Stepwise mutation of a nanobody against a winged helix-turn-helix regulator

The target was a winged helix-turn-helix transcriptional regulator from Bacteroidales.

Target sequence: MRTEPKPNQNRTKTEQKNQIIDLIRTNVLITRIELAKQLGLHESSVQRRLDALVREGRLHHIGPTNGGSWEVIE

Starting nanobody, numbered sequentially along the chain: QVQLQESGGGLVQAGGSLRLSCAASGTGSIFIVMGWYRQAPGKERELVAGIYSSGNPRYADSVKSRFTISRDNAKNTVYLQMNSLKPEDTAVYYCAAIDSRNPDELYWGQGTQVTVSS

Predicted structure:
Amino acid sequence: MRTEPKPNQNRTKTEQKNQIIDLIRTNVLITRIELAKQLGLHESSVQRRLDALVREGRLHHIGPTNGGSWEVIE
Amino acid sequence: QVQLQESGGGLVQAGGSLRLSCAASGTGSIFIVMGWYRQAPGKERELVAGIYSSGNPRYADSVKSRFTISRDNAKNTVYLQMNSLKPEDTAVYYCAAIDSRNPDELYWGQGTQVTVSS
Repeated sequence: MRTEPKPNQNRTKTEQKNQIIDLIRTNVLITRIELAKQLGLHESSVQRRLDALVREGRLHHIGPTNGGSWEVIE
Repeated sequence: QVQLQESGGGLVQAGGSLRLSCAASGTGSIFIVMGWYRQAPGKERELVAGIYSSGNPRYADSVKSRFTISRDNAKNTVYLQMNSLKPEDTAVYYCAAIDSRNPDELYWGQGTQVTVSS
């Protein structure tokens, strides 16, 4: 009768950003492709969230523009 | 081609210490993040610690204060100092790295066994 929401169902952009932060905290070697896979999001959506997080000063991008890694700014 | 070679695993009594090393090779490679995962029998592989090329480390909660990760960028080598070891730290420890030249791939070593007896 009672069901849990599916992943990414009714998620806001803010919730997606927080999920990205949490995934990177638990796995600092996570790639953008793996982020997309675990979140059930298109890679372009993940990239837009990563870019926003960098602009907001919550992530620091390391490496080439077409990928790389992200460090959470605490 | 990137190759990662671990060393330093072994058998140790609870409360003891071990130091793992992992040397990474690859012509023209810059390893933007390196780290250690572990996998105990019947469990999923999990992050233990990672370190960015800047030297900034990150740790799993279960190993904070007991383990220290460090790297020597000139040697492309990452180290894991494991202190106050517990039987639950028993696992195969895998070195992993992201090379800037192939940034969507995670490279893995062959693994080194760490066994902590009570």

All structures and binding outcomes were computed predictions rather than measurements.

Step 1 changed Y to R at position 52, in CDR2, and gave a poorer predicted binder. Y52 had rested against target V28, I62, W70 and E71 and hydrogen-bonded to the W70 backbone. The variant could not be placed reliably on the target, suggesting that a flexible, charged chain was no substitute for a ring on this largely nonpolar patch.

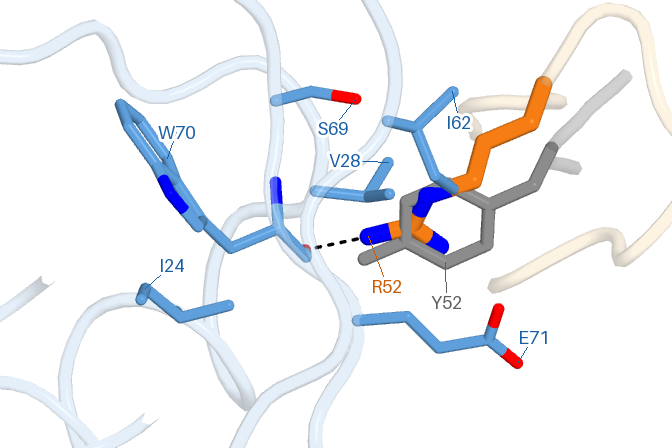
Y to R at position 52, with the old side chain gray, the new one orange, and target residues including V28, I62, W70 and E71 blue. The close-ups each come from a single predicted structure, whose polar contacts are dashed; the text follows the consensus of the predictions, so the two can differ.

In step 2, E to Y at position 105, in CDR3, was predicted to strengthen binding, and the variant became the parent sequence. Both side chains only grazed target T31, so direct contacts did not explain the gain.

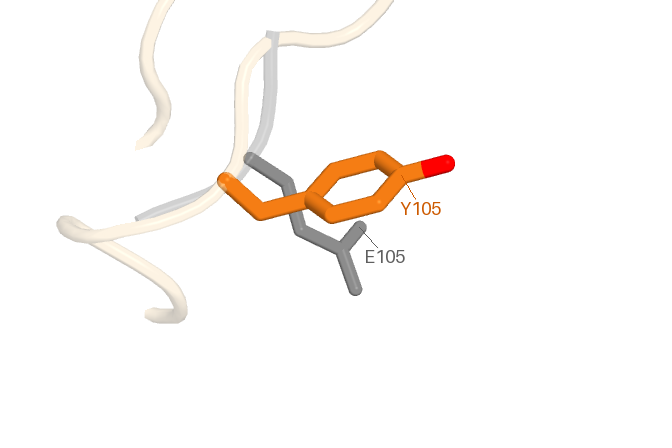
E to Y at position 105, with no target residue near enough to be drawn.

Step 3 combined Y to H at position 52 with R to Y at position 58, both in CDR2, and was predicted to weaken binding greatly. In the parent sequence, Y52 lay against target I62, W70 and E71, while R58 touched target V28, formed a salt bridge with E71 and hydrogen-bonded to the V72 backbone. No dependable complex emerged, and the smaller ring, the lost charge or both may have been responsible.

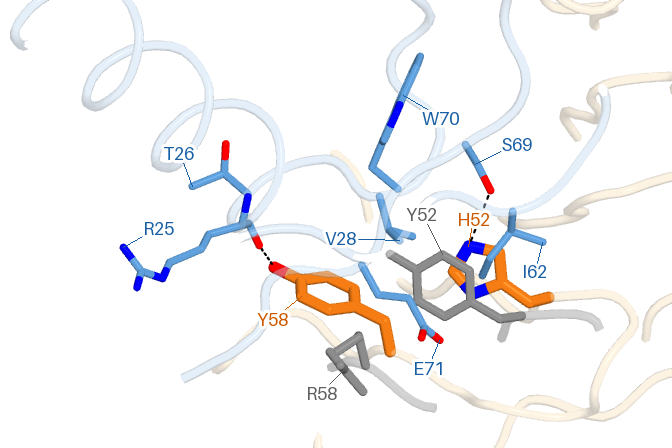
Y to H at position 52 and R to Y at position 58, near target V28, I62, W70 and E71.

Step 4, P to Q at position 103 in CDR3, produced a poorer predicted binder. P103 had contacted target P64, N66 and G67 and shared a backbone hydrogen bond with G68. Q103 lay against target R32, G67 and W70 and lacked that bond. Proline restricts the backbone and may have held CDR3 in a shape suited to this target loop.

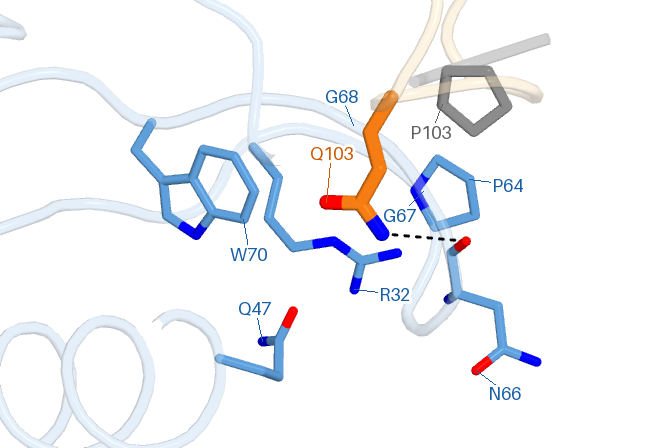
P to Q at position 103, with target R32, P64, N66, G67, G68 and W70.

In step 5, Y to L at position 52 and S to F at position 100, in CDR3, together made a much poorer predicted binder. Leucine could not reproduce the hydrogen bond from Y52 to the target W70 backbone, and phenylalanine added bulk where S100 had only brushed target P64. The variant's placement was uncertain, and the two effects could not be separated.

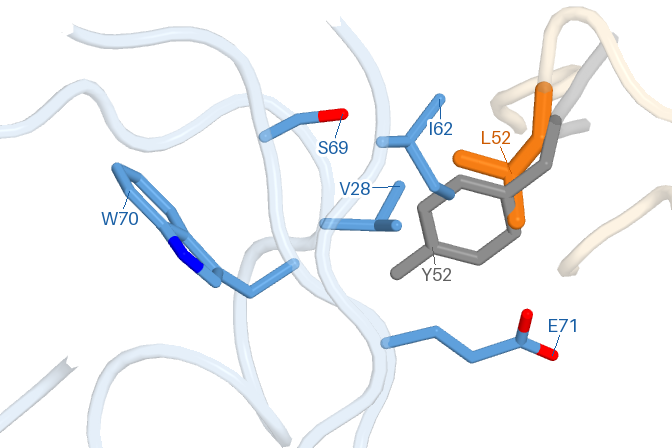
Y to L at position 52, with target V28, I62, S69, W70 and E71.

Step 6 changed I to P at position 98, in CDR3, and was predicted to strengthen binding greatly, giving a new parent sequence. Both residues contacted target L29, and the differences lay elsewhere. Binder S100 and P103 gained backbone hydrogen bonds to target G68 and R32, respectively, and framework L47 shifted from target V28 to L29. Binder I32 lost contact with target G63, and binder R58 lost its packing against target E71. Proline probably favored a CDR3 conformation whose backbone paired better with the target.

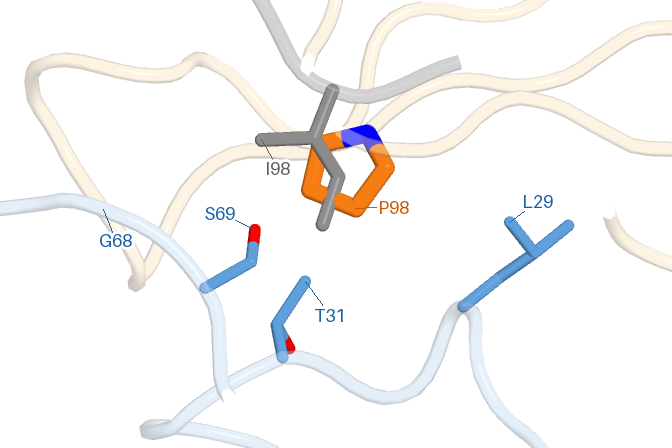
I to P at position 98, with target L29, T31, G68 and S69.

Step 7 paired G to D at position 28, in CDR1, with P to I at position 98, and the result was a far poorer predicted binder. Neither residue at binder position 28 made a stable target contact. I98 still touched target L29, but the backbone hydrogen bonds gained in step 6 disappeared. This pointed to the loss of proline, although a contribution from D28 could not be excluded.

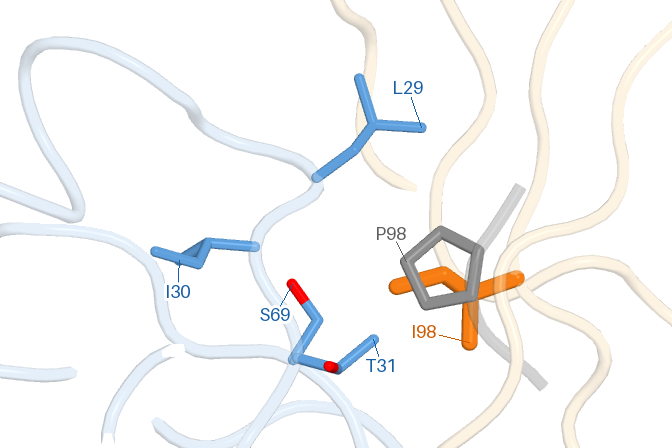
P to I at position 98, with target L29, I30, T31 and S69.

In step 8, I to P at position 32, in CDR1, was predicted to weaken binding. P32 retained the contacts of isoleucine with target I62, G68 and S69. However, binder R58 lost its salt bridge to target E71, and binder P98 no longer reached target L29. Constraining CDR1 may have altered how the rest of the nanobody sat.

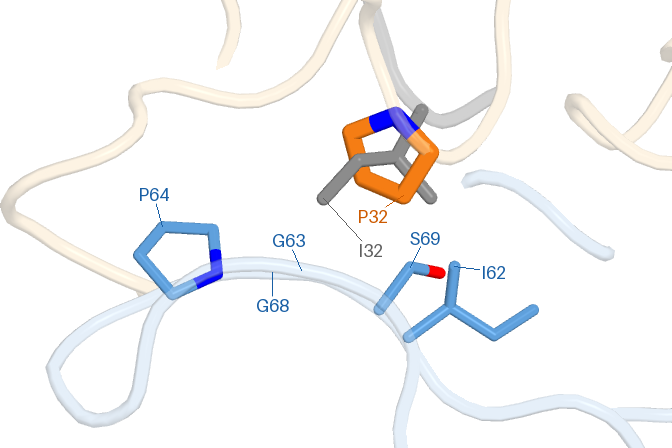
I to P at position 32, with target I62, G63, P64, G68 and S69.

Step 9 introduced G to D at position 28 together with I to P at position 32 and gave a poorer predicted binder than the parent sequence. D28 formed no lasting contact, and P32 still met target I62, G68 and S69. Binder P98 again lost target L29, and binder S100 lost its backbone bond to target G68. The resemblance to step 8 suggested that the proline could account for the decline.

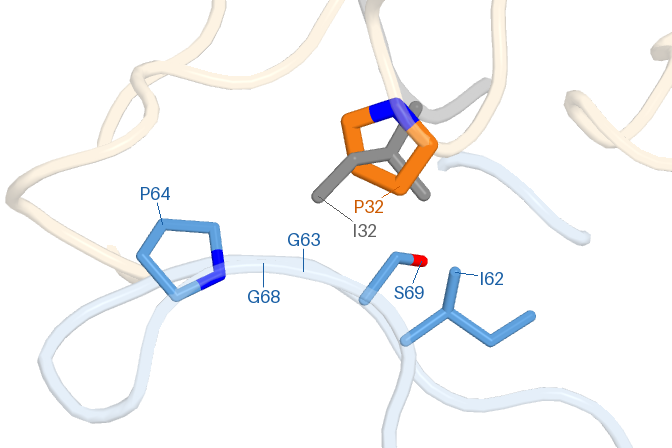
I to P at position 32, beside target I62, G63, P64, G68 and S69.

With G to I at position 35, in CDR1, step 10 was predicted to weaken binding sharply. G35 had been in marginal contact with target L29, and no reliable binding arrangement was found for the variant. A branched side chain probably crowded the space that this target leucine occupied.

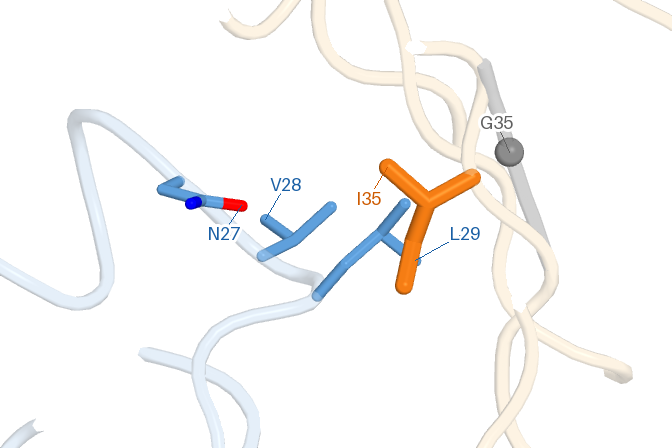
G to I at position 35, overlaid on the earlier design's pose, with target N27, V28 and L29.

Step 11 changed D to Y at position 104, in CDR3, and yielded a much poorer predicted binder. D104 had contacted target R32 and I33, forming a salt bridge with R32 and a hydrogen bond to the I33 backbone, despite the like charge of target E43 nearby. Y104 hydrogen-bonded to target R32 and E43 and touched I33, but binder P103 lost target G67 and W70, and binder L106 lost target T31. Removing the repulsion apparently did not compensate for losing the salt bridge and neighboring contacts.

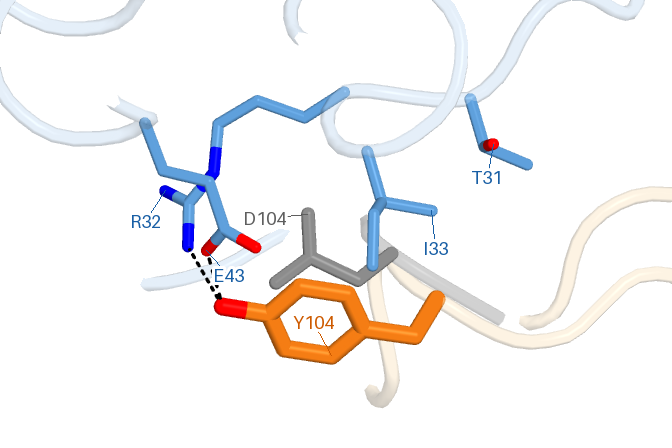
D to Y at position 104, with target T31, R32, I33 and E43.

In step 12, D to E at position 104 was predicted to weaken binding markedly. E104 hydrogen-bonded to target T31 and the backbones of R32 and I33, but formed no salt bridge. Contacts also shifted farther away, with binder L47 trading target N27 and L29 for V28, and binder I32 losing target S69. Because the charge was unchanged, the short reach of aspartate appeared to matter.

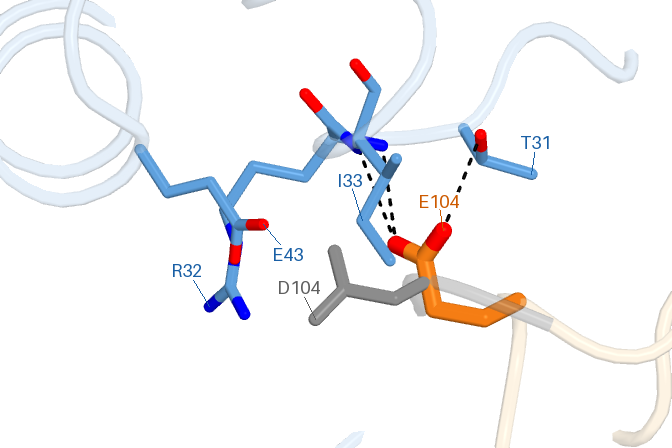
D to E at position 104, with target T31, R32, I33 and E43.

Step 13, I to T at position 32, led to a poorer predicted binder. T32 stayed against target I62 and hydrogen-bonded to S69, but gave up the packing of isoleucine against G68 and S69. Binder L47 and P98 both lost target L29, and binder S100 lost its bond to target G68, although binder D104 gained one to the target R32 backbone. Nonpolar bulk seemed more useful here than added hydrogen bonding.

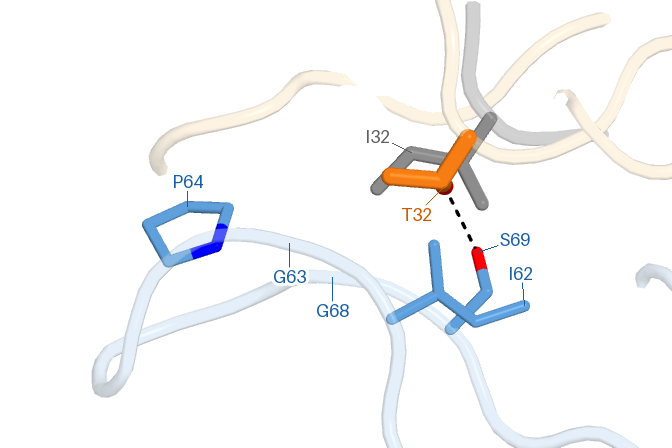
I to T at position 32, with target I62, G63, P64, G68 and S69.

Step 14 combined S to T at position 100 with R to M at position 101, both in CDR3, and gave a better predicted binder that became the parent sequence. R101 had only skimmed target N66 and G67, whereas T100 and M101 both settled against target P64. The backbone bond from position 100 to target G68 was preserved. Nonpolar contact with the proline ring plausibly helped, but neither mutation was tested alone.

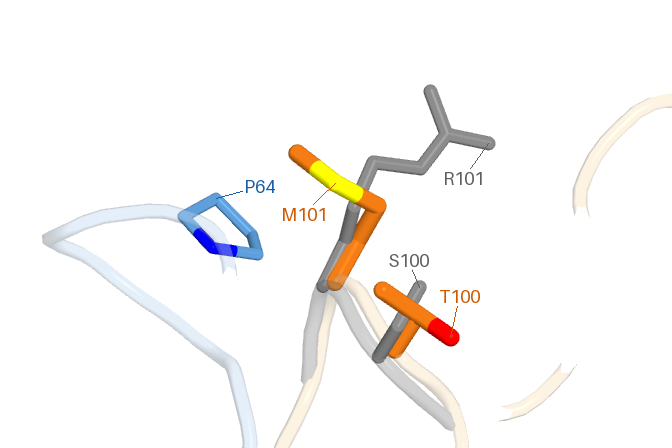
S to T at position 100 and R to M at position 101, with target P64.

In step 15, V to Y at position 33, in CDR1, and Y to I at position 52 were together predicted to weaken binding greatly. V33 had contacted target V28 and L29, next to the patch covered by binder Y52. The variant had no well-defined position on the target. Crowding at position 33, loss of the ring and hydroxyl at position 52, or both could have been the cause.

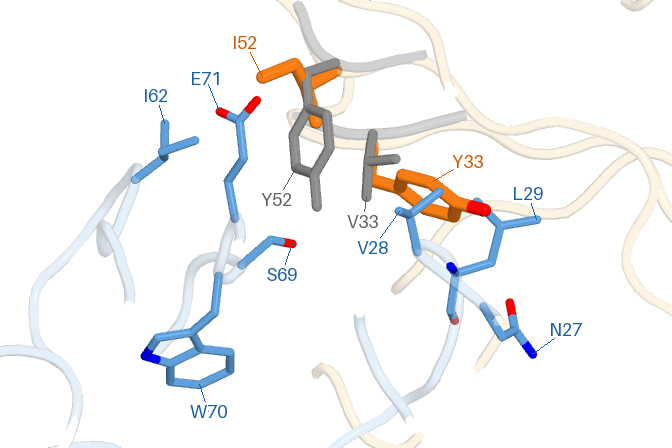
V to Y at position 33 and Y to I at position 52, overlaid on the earlier design's pose, with target V28, L29, I62 and W70.

Step 16 changed G to P at position 50, in CDR2, and produced a far poorer predicted binder. G50 had made only glancing contact with target V28, and the variant could not be placed with confidence. Proline lacks a backbone amide hydrogen and may have distorted the strand leading to binder Y52.

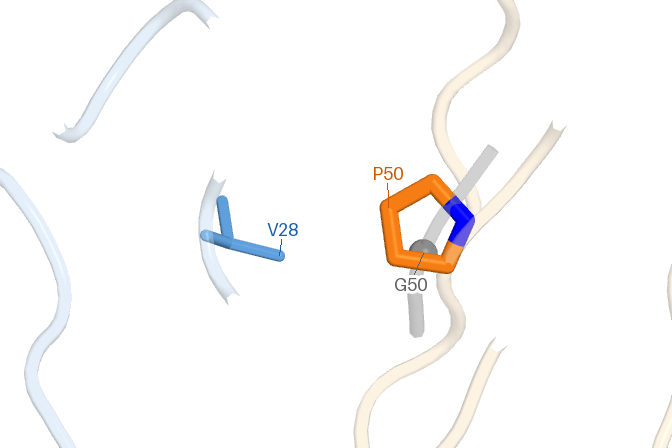
G to P at position 50, with target V28.

In step 17, D to W at position 104 was predicted to weaken binding substantially. W104 leaned against target R32 but kept neither the salt bridge nor the contacts with target I33. As with tyrosine and glutamate, the result suggested that this site needed both a short side chain and a negative charge.

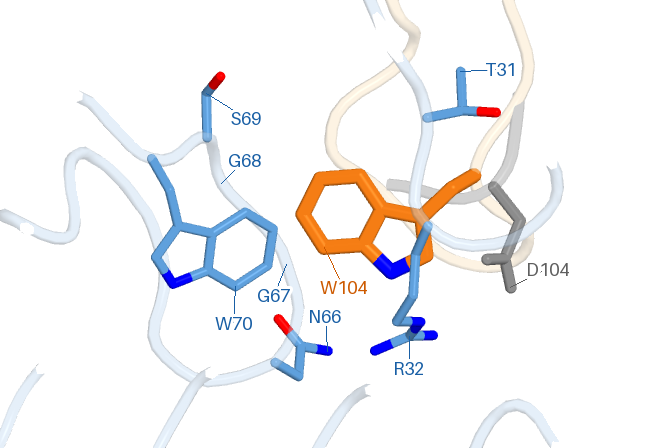
D to W at position 104, with target T31, R32, G67, G68 and W70.

The best design was the one from step 14, a far better predicted binder than the starting nanobody, with a confidently modelled interface. It carried I to P at position 98, S to T at position 100, R to M at position 101 and E to Y at position 105.

Final sequence: QVQLQESGGGLVQAGGSLRLSCAASGTGSIFIVMGWYRQAPGKERELVAGIYSSGNPRYADSVKSRFTISRDNAKNTVYLQMNSLKPEDTAVYYCAAPDTMNPDYLYWGQGTQVTVSS

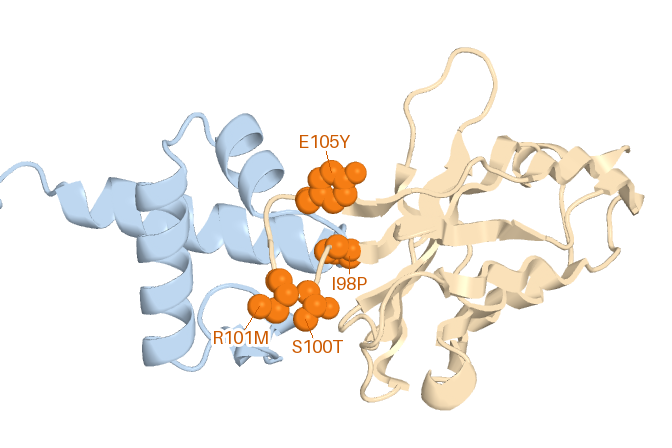
The final complex, with the target pale blue, the binder pale orange and the side chains that differ from the start shown as orange spheres.

Overall, the predictions favored a binder that covered target V28, L29 and I62 with nonpolar or aromatic side chains, supplied here by I32, V33, Y37, L47, Y52 and P98. Around them, binder Y37 hydrogen-bonded to target N27, binder Y52 bonded to the target W70 backbone, and binder N56 and R58 engaged target E71. In CDR3, the predictions favored prolines at positions 98 and 103, backbone pairing with target G68 and R32, the T100 and M101 pair against target P64, and a short acidic side chain at position 104 for target R32. Tyrosine was preferred to glutamate at position 105 for reasons the contacts did not reveal. The predictions argued against replacing binder Y52 or D104, even with glutamate in the latter case, and against proline or threonine at position 32, bulk at position 35 and proline at position 50.